# Reading the interface between an antibody Fv and a Myxococcus DsbA family protein

The starting design is an antibody Fv set against a DsbA family protein from Myxococcus, possibly a single domain of it. All structures and outcomes here come from computational prediction, and real binding may differ.

Target: MSPRTKRYTRKDLRLEWRPLDWDPEGASRCAECGPRHTLYVDPPARRSDLWRWGLHDGVPSQGGRGWLVTSGFMAEAGTLLQAQGMAEEAVRTLAEGLLAALNGGAR

Starting design: VH: QVQLVQSGSELKKPGASVKVSCKASEYIRYHFEINWVKQAPGQGFEWMGWIDFHYGNLTYAQGFTGRFVFSLDTSVSTAYLQISSLKAEDTATYYCANQEFDELDYWGQGTTVTVSS VL: DVVMTQTPPSLPVNPGEPASISCRSSQSDPLLLLLADYHWYLQKPGQSPQLLIYKVSNRLSGVPDRFSGSGSGTDFTLKISWVEAEDVGVYFCSQYLMGRVTFGGGTKLEIK

A model of the two together, with the target as the first chain:
């Protein structure tokens, strides 16, 4: 009898999103993802009509966002919930890519 | 829309110091990084590093870890670049530029520092 | 210690003709290349630089569609399908990677 394979969906990767501590009335949201990184979504601004997401090397308790690891935009205009979902998917995809690279050749 | 206004150009002698200011036109409500960029006459750009506009966390590029100091006065929404022990090779236009993500969206007008004997 | 090699350093062109500018990153680590972002700037005569294209191929609002960016891995290209007099200036590529910015050496676009 083979052991059951645990199956995950994108909805299994849910982060706890909250307003920014230093701008609680703003539209931006953040979600800590691990002990060192925080994911941000920012509303359309500047010269873009699209929500932005960014993964930062830092946690809010240390003050500020820390330096940006990677980022992206929604493919088209959308909602905050859609931006949060895209950010979560991007982090999952990055983690899977890094893990695959490590398993393929890293010590 | 944020604008970055820099202090006026300066003529200095070798061994002197200079402090360039970069003032944001309005209070910044969200995370905002000021990058400093050097452009020697007729040359391209050298990234000097950045400072977090709200908290003062910073990074210096290699080659800019000695005589160069970034600082802030948040009460007037102003970042500073101080260069000590000026050398002829410091003759350049210095830009501040904001970085909200990884691109440099808005640039100050530049401050030309001329170091001559 | 990344180097961005930009070619050509000077690009004289007749109005109405195409132009092409290349950048190459010295970064070879495939994990770090997943994180790198590449941008293009224009510095018109007597002006501050302005962002034209971010993340390889995305034009900022207000940038004419005759400007296009492309590339992958370590090789990136900015193309102008028809050069106009207002396009004169120095073009720079940049890489953002791990909190650090590296600029290419620049390409001076001139009208012949």
């Amino acid at each position: 009898m083979s052991p059951r394979t645990k199956r995950y969906t994108r909805k299994d990767l849910r982060l706890e999103w909250r307003p920014l501590d230093w701008d609680p009335e703003g539209a931006s949201r953040c979600a800590e993802c691990g002990p060192r990184h925080t994911l941000y979504v920012d509303p359309p601004a500047r010269r873009s009509d699209l929500w932005r997401w960014g993964l930062h090397d830092g946690v809010p308790s240390q003050g500020g966002r820390g330096w940006l690891v990677t980022s992206g935009f929604m493919a088209e205009a959308g909602t905050l919930l859609q931006a949060q979902g895209m950010a979560e998917e991007a982090v999952r995809t990055l983690a899977e890519g890094l893990l695959a690279a490590l398993n393929g050749g890293a010590r | 829309q944020v604008q970055l206004v820099q202090s006026g150009s300066e003529l200095k002698k070798p061994g002197a110091s200079v402090k360039v200011s970069c003032k944001a036109s309005e209070y910044i409500r969200y995370h905002f990084e000021i990058n400093w960029v050097k452009q020697a006459p007729g040359q391209g750009f050298e990234w000097m590093g950045w400072i977090d506009f709200h908290y003062g966390n910073l990074t210096y590029a290699q080659g800019f870890t000695g005589r160069f100091v970034f600082s802030l006065d948040t009460s007037v929404s102003t970042a500073y670049l101080q260069i000590s022990s000026l050398k002829a090779e410091d003759t350049a236009t210095y830009y501040c530029a904001n970085q909200e993500f990884d691109e440099l969206d808005y640039w100050g007008q530049g401050t030309t520092v001329t170091v001559s004997s | 210690d990344v180097v961005m090699t930009q070619t050509p350093p000077s690009l004289p062109v007749n109005p109405g003709e195409p132009a092409s500018i290349s950048c190459r990153s010295s970064q070879s680590d495939p994990l770090l290349l997943l994180l790198a972002d590449y941008h293009w700037y224009l510095q018109k005569p007597g002006q501050s630089p302005q962002l034209l294209i971010y993340k390889v191929s995305n034009r900022l609002s207000g940038v004419p569609d005759r400007f296009s960016g492309s590339g992958s891995g370590t090789d990136f290209t900015l193309k102008i399908s028809w050069v106009e007099a207002e396009d004169v200036g120095v073009y720079f590529c940049s890489q953002y990677l791990m909190g650090r910015v590296t600029f290419g050496g620049g390409t001076k676009l001139e009208i012949k």

Binder residues carry H: or L: for the heavy or light chain, and target residues have no prefix. Numbering is sequential along each chain.

CDR-H3 sits against an arginine-rich patch, with H:E100 and H:D105 paired to R46, H:E103 paired to R52, and H:F101 lying on R52 and L68. The other heavy loops reach D23 and the G63–R65 loop. The light chain covers a more hydrophobic face, formed by strand residues W67, L68, V69 and F73 and helical L94, L98 and A101.

Each step is compared with the parent sequence, the best design up to that point.

## Step 1: H:E100D, L:L60A

H:E100 in CDR-H3 forms a salt bridge with R46, and L:L60 in CDR-L2 rests on R47. Computed binding is essentially unchanged, and the parent stays. The shorter aspartate pairs with R47 and R52 instead, while the alanine makes no steady contact. With several arginines nearby, the acid apparently has a choice of partners.

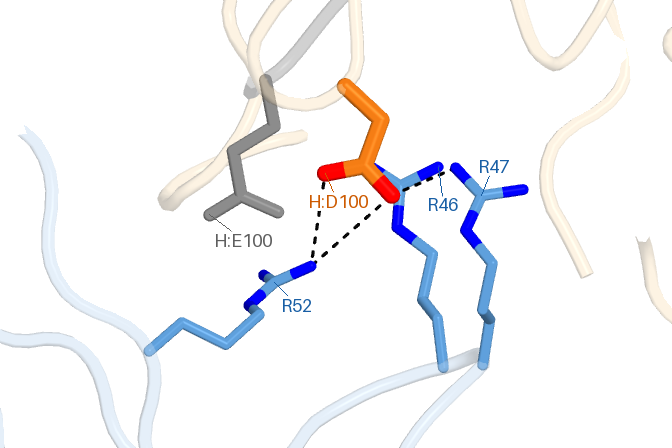
H:E100D near R46, R47 and R52, with the old side chain gray, the new one orange and target residues blue. These views use one predicted model apiece and draw its polar contacts as dashes; the text counts only contacts that most of the models share.

## Step 2: L:L34I, L:L35K, L:G99N

In CDR-L1, L:L34 grazes L98 and L:L35 lies against V69 and L94, while L:G99 in CDR-L3 skims W67 and L68. The result is a large predicted loss, with no reliable placement of the Fv. A lysine charge on that hydrophobic patch is a plausible cause, though the other substitutions may contribute.

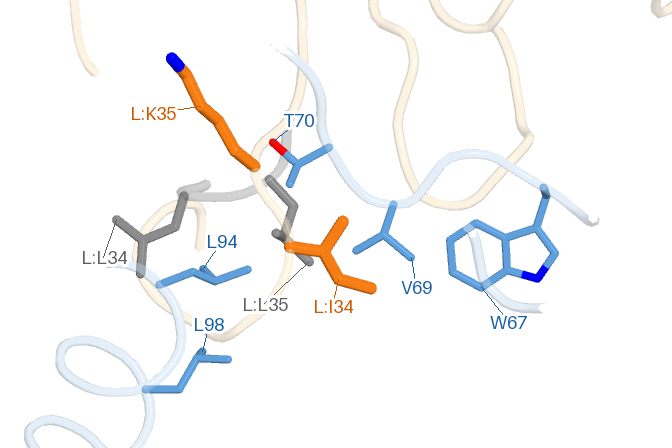
L:L34I and L:L35K laid onto the parent's pose, near V69, L94 and L98.

## Step 3: H:E100F, H:D102E, L:Y96H

H:E100 pairs with R46, H:D102 touches L68, and L:Y96 in CDR-L3 both covers L68 and hydrogen-bonds to its backbone. Computed binding goes down sharply, and the docking becomes uncertain. Phenylalanine cannot form the salt bridge and histidine may not reach the backbone, but these effects cannot be separated.

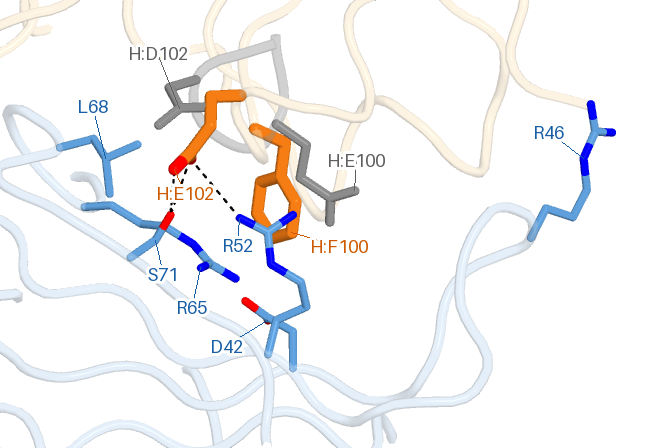
H:D102E and H:E100F, with R46, R52 and L68.

## Step 4: H:Y30T, H:F53V, H:E100D

H:Y30 in CDR-H1 brushes W22 and R65, H:F53 in CDR-H2 has no steady contact, and H:E100 pairs with R46. There is no clear predicted gain or loss, so nothing is kept. H:T30 makes a backbone hydrogen bond to R65, H:R29 adds one to W22, and H:D100 turns to R52. Neither ring seems essential in this setting.

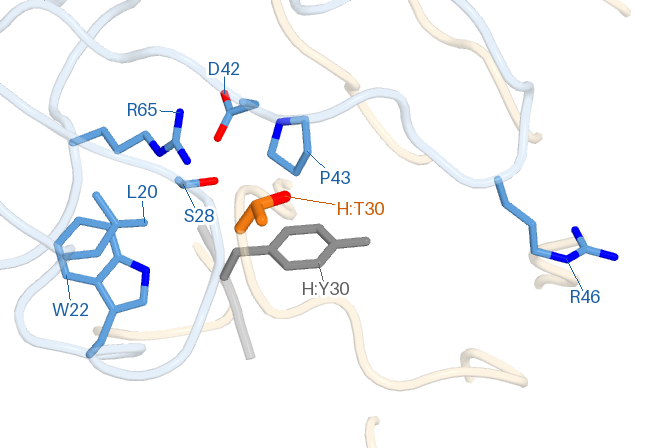
H:Y30T, with W22 and R65.

## Step 5: H:E100D, L:L60I

The residues replaced are again the glutamate on R46 and the leucine on R47. Computed binding holds level, and the parent remains. The aspartate bridges R46 and R52, and the isoleucine still meets R47. At H:100, the length of the acid appears to matter little.

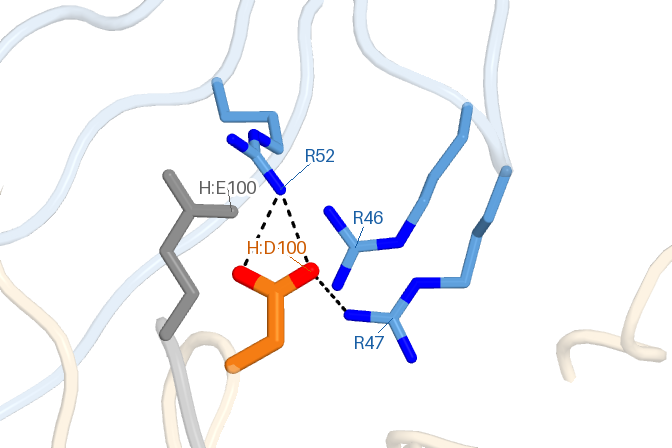
H:E100D among R46, R47 and R52.

## Step 6: H:Y30L, L:K55Y

H:Y30 lies at the edge of W22 and R65, and L:K55 in CDR-L2 donates a hydrogen bond to the S71 backbone. This variant is expected to be a weaker binder, and its position on the target is unresolved. A bulky ring may fit poorly beside S71, but the leucine could also be responsible.

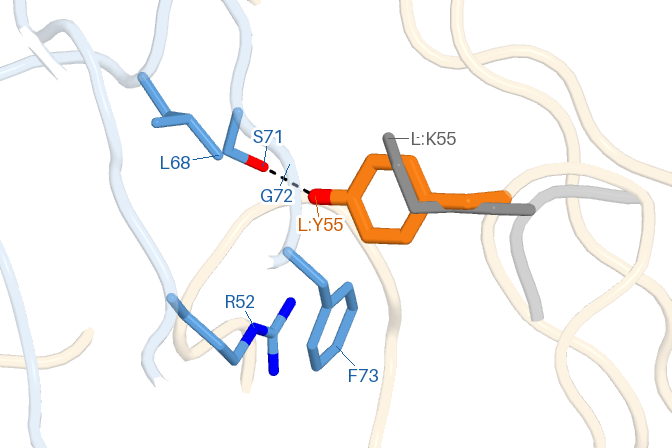
L:K55Y, with S71, G72 and F73.

## Step 7: H:D102P, L:L60Y, L:Y96E

H:D102 and L:Y96 both contact L68, and L:L60 meets R47. Computed binding falls steeply, leaving no trustworthy pose. Proline could distort CDR-H3, and glutamate puts a charge where a ring covered L68. As in step 3, H:102 and L:96 change together, so their roles remain entangled.

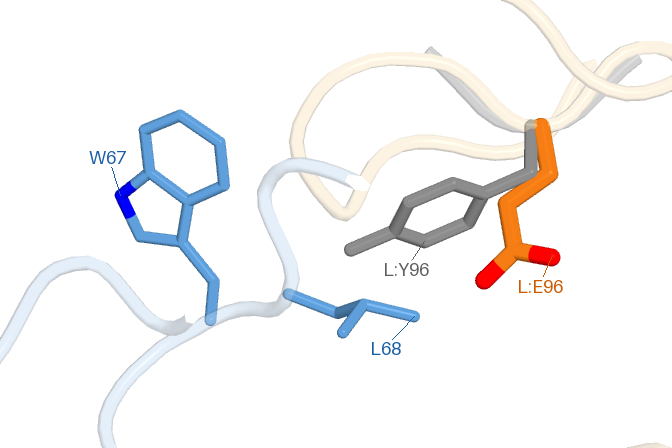
L:Y96E laid onto the parent's pose, beside W67 and L68.

## Step 8: H:F101W, L:M98R

H:F101 sits on R52, L68 and S71, and L:M98 in CDR-L3 lies against W67. The pair gives a predicted gain and becomes the parent sequence.

The tryptophan keeps the old contacts and extends to D42, W53 and G54, probably filling the site more fully. The arginine stays on W67, where a cation can interact favorably with the ring. Elsewhere, H:Y27 and H:R29 gain hydrogen bonds to W22 and H:H31 reaches Y40, while H:Y55 leaves G63. Either substitution could account for the gain.

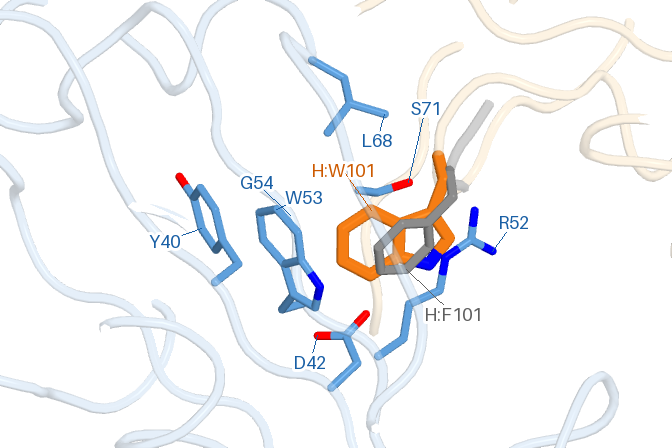
H:F101W, with D42, R52, W53, G54, L68 and S71.

## Step 9: H:Y106S, L:G99H

H:Y106 in CDR-H3 leans on R46, and L:G99 only just reaches W67 and L68. Computed binding goes down. The serine loses R46, the histidine settles against W67, and CDR-H1 gives up contacts with W22, Y40 and P43. New contacts at G63 and R47 apparently do not make up for this shift.

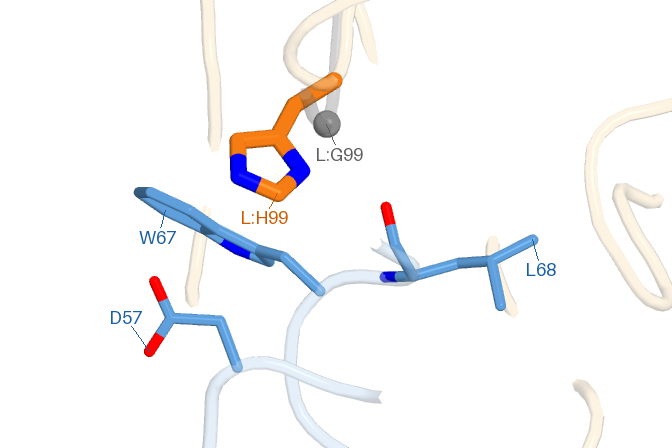
L:G99H, with D57, W67 and L68.

## Step 10: H:F32K, H:N57E, L:K55P

H:F32 in CDR-H1 grazes R65, H:N57 in CDR-H2 loosely follows G63–G66, and L:K55 bonds to the S71 backbone. The variant is expected to be a stronger binder, and all three substitutions are carried forward.

H:E57 lies on G64 and accepts hydrogen bonds from the R65 and G66 backbone, a natural fit for a carboxylate beside an exposed, glycine-rich loop. H:K32 bonds to R65 through its own backbone, and L:P55 trades the S71 bond for contact with F73. H:D102 also gains a salt bridge to R52, although CDR-H1 sheds some contacts. A firmer hold on the loop is a likely, but unisolated, reason.

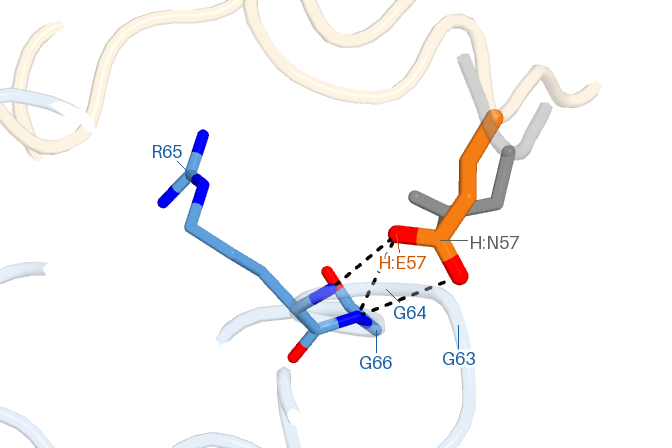
H:N57E alongside G63, G64, R65 and G66.

## Step 11: H:Y27F, L:Y54R

H:Y27 now has only a glancing contact with W22, and framework residue L:Y54 rests on F73. Computed binding scarcely moves, and the parent is retained. H:F27 makes no steady contact. L:R54 keeps F73 but brings a like charge near R52, perhaps offset by a new hydrogen bond from H:Y106 to R47.

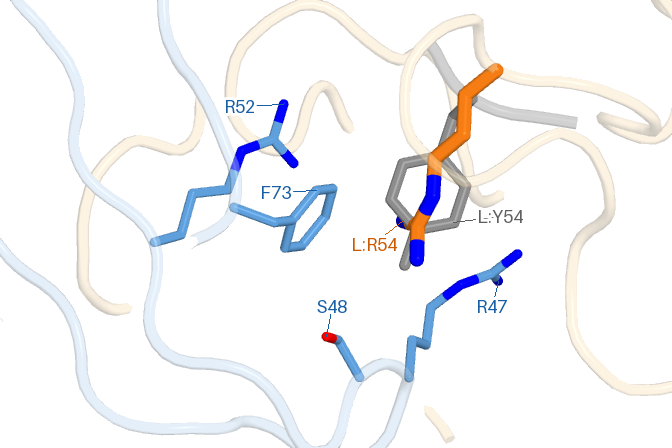
L:Y54R, with R47, R52 and F73.

## Step 12: L:L60F, L:R98Y

L:L60 contacts R47, and L:R98 lies along W67. A large predicted loss follows, and the complex is poorly defined. Both sites have accepted non-aromatic alternatives, so a rigid ring may crowd either one.

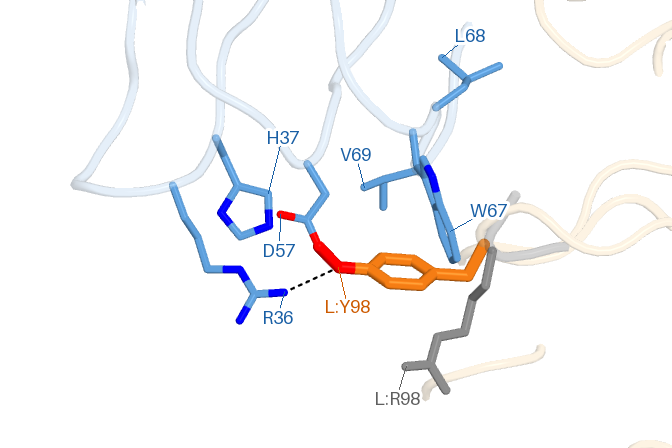
L:R98Y, with D57, W67 and L68.

## Step 13: H:Y30N, L:R98P

In this parent, H:Y30 touches S28 and makes a backbone hydrogen bond to W22, while L:R98 covers W67. The variant is expected to be a much weaker binder, with no dependable docking. Proline would remove the long side chain from W67 and constrain CDR-L3, though the asparagine cannot be excluded.

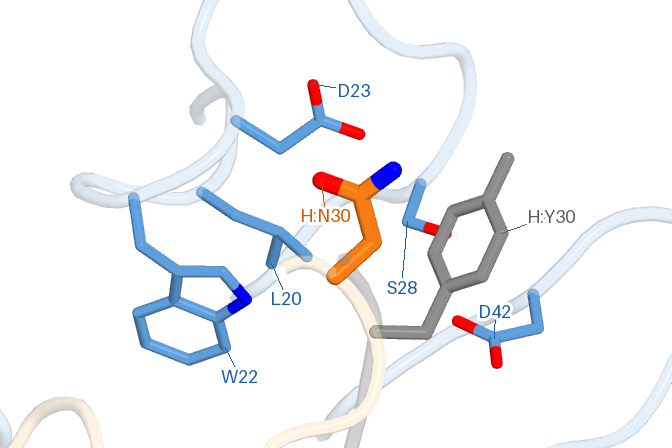
H:Y30N laid onto the parent's pose, near W22, D23 and S28.

## Step 14: H:W101F, H:E103D

H:W101 spans Y40, D42, R52–G54 and L68, and H:E103 pairs with R52. Computed binding drops heavily, and the pose is uncertain. Shortening both side chains may loosen CDR-H3 around R52. Phenylalanine was accommodated in the starting design, so any cost it carries probably depends on its surroundings.

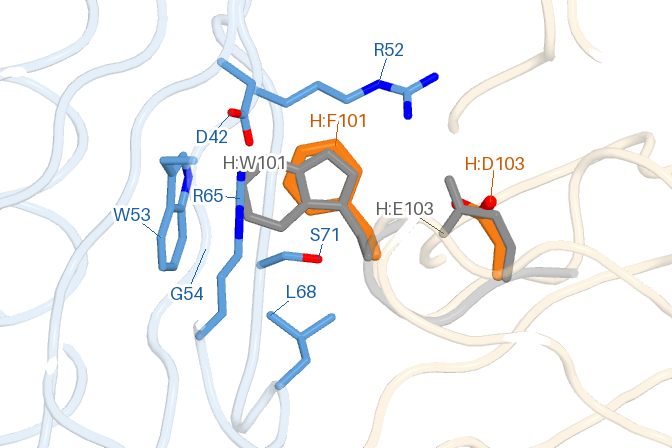
H:W101F and H:E103D, with D42, R52 and L68.

## Step 15: H:Y55T, L:L35I

H:Y55 in CDR-H2 hydrogen-bonds to D21 and nestles among W22, G64 and R65, while L:L35 touches V69, T70 and L94. The predicted loss is large. The isoleucine preserves its contacts, but the threonine only brushes G63, and neighbors H:H54 and H:E57 lose W22 and G64 respectively. This points toward the tyrosine as a brace between the two target loops.

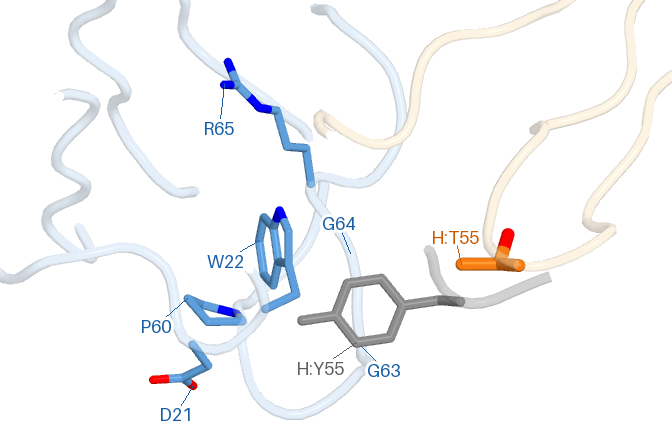
H:Y55T, with D21, W22, G63, G64 and R65.

## Step 16: H:E33Y, H:E103D

H:E33 in CDR-H1 forms a salt bridge with R65, and H:E103 forms one with R52. Computed binding goes up, and this becomes the parent sequence.

The tyrosine lies against H56 and hydrogen-bonds to both H56 and the G66 backbone, while H:D103 switches to R47. The ring and hydroxyl may outweigh the old salt bridge and the contacts lost at Y40, R52 and L94. H:E103D also appeared in step 14, so its effect is either context-dependent or overshadowed by the accompanying substitution.

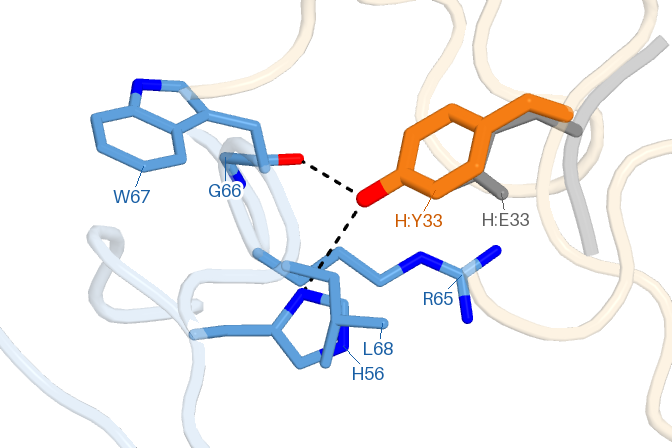
H:E33Y, with H56, R65 and G66.

## Step 17: H:R29I, H:Y33V

H:R29 in CDR-H1 touches D23, and H:Y33 engages H56 and G66. A weaker binder is expected. The isoleucine still meets D23, whereas the valine merely grazes R65. Loss of the tyrosine's reach and hydrogen bonds is the likelier explanation, although the arginine's charge is gone too.

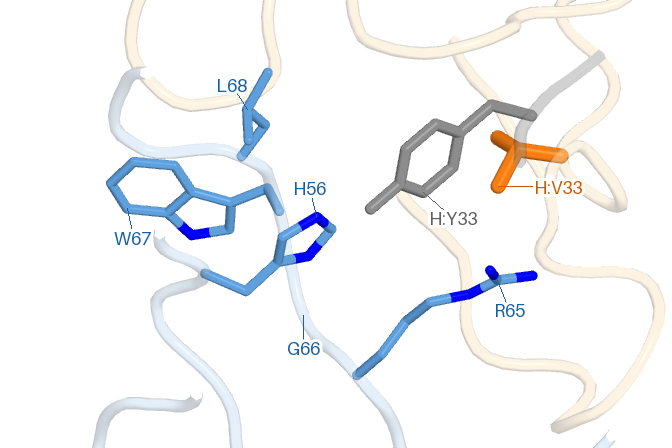
H:Y33V, with H56, R65 and G66.

## Step 18: H:W101K, L:Y54D

H:W101 sits on R52 and L68, and L:Y54 on F73. Computed binding goes far down, without a credible pose. Lysine would put a positive charge beside R52, and aspartate offers F73 little nonpolar surface. Either could be costly.

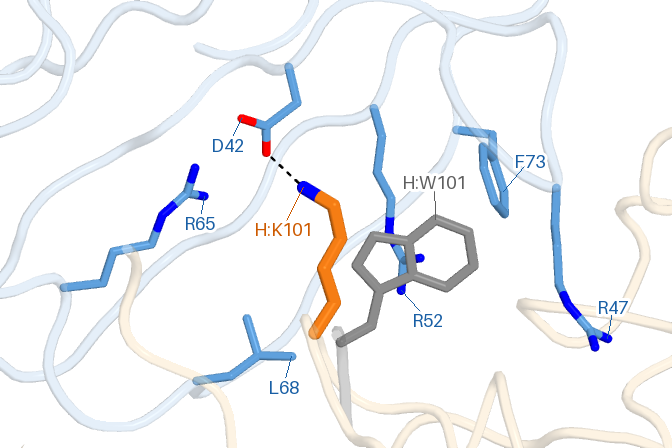
H:W101K, with D42, R52 and L68.

## What the predictions favor

The best design is that of step 16, carrying H:F32K, H:E33Y, H:N57E, H:F101W, H:E103D, L:K55P and L:M98R. It is expected to be a much stronger binder than the start, and its interface is confidently modelled.

Final design: VH: QVQLVQSGSELKKPGASVKVSCKASEYIRYHKYINWVKQAPGQGFEWMGWIDFHYGELTYAQGFTGRFVFSLDTSVSTAYLQISSLKAEDTATYYCANQEWDDLDYWGQGTTVTVSS VL: DVVMTQTPPSLPVNPGEPASISCRSSQSDPLLLLLADYHWYLQKPGQSPQLLIYPVSNRLSGVPDRFSGSGSGTDFTLKISWVEAEDVGVYFCSQYLRGRVTFGGGTKLEIK

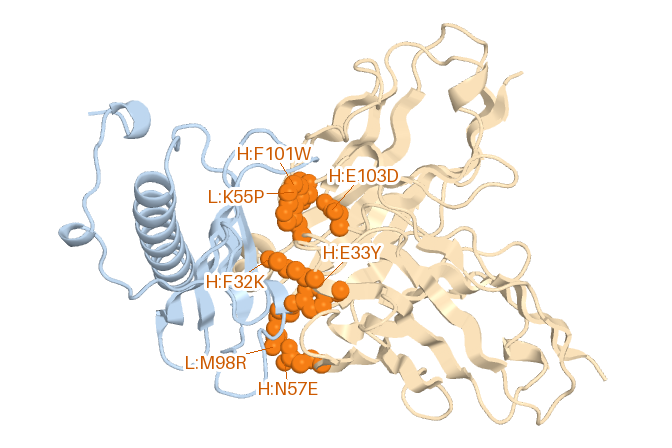
The final complex, with the target pale blue, the binder pale orange and side chains that differ from the start as orange spheres.

Because substitutions came in groups, individual preferences remain inferences. The predictions favor large aromatics at the heavy-chain anchors: tryptophan at H:101 on R52 and L68, tyrosine at H:55 between W22 and the G64 loop, and tyrosine at H:33 against H56. Acids suit the basic and backbone-rich edges, with H:E57 on the R65–G66 backbone, H:D52 on R65, and H:D103 and H:D105 at R46 and R47, backed by H:Y106. H:K32 pairs with D42, despite lying near R65.

On the light chain, they favor aliphatic residues at L:31, L:34 and L:35 over V69 and the helix, tyrosine at L:96 on L68, and a long, flexible side chain at L:98 on W67. L:54 accepts tyrosine or arginine against F73, H:100 either acid, and L:60 small or aliphatic residues.

The changes to avoid are those associated with predicted losses: shrinking the aromatic anchors, placing charges at L:35, L:96 or H:101, adding rings at L:55, L:60 or L:98, and introducing proline into either CDR3.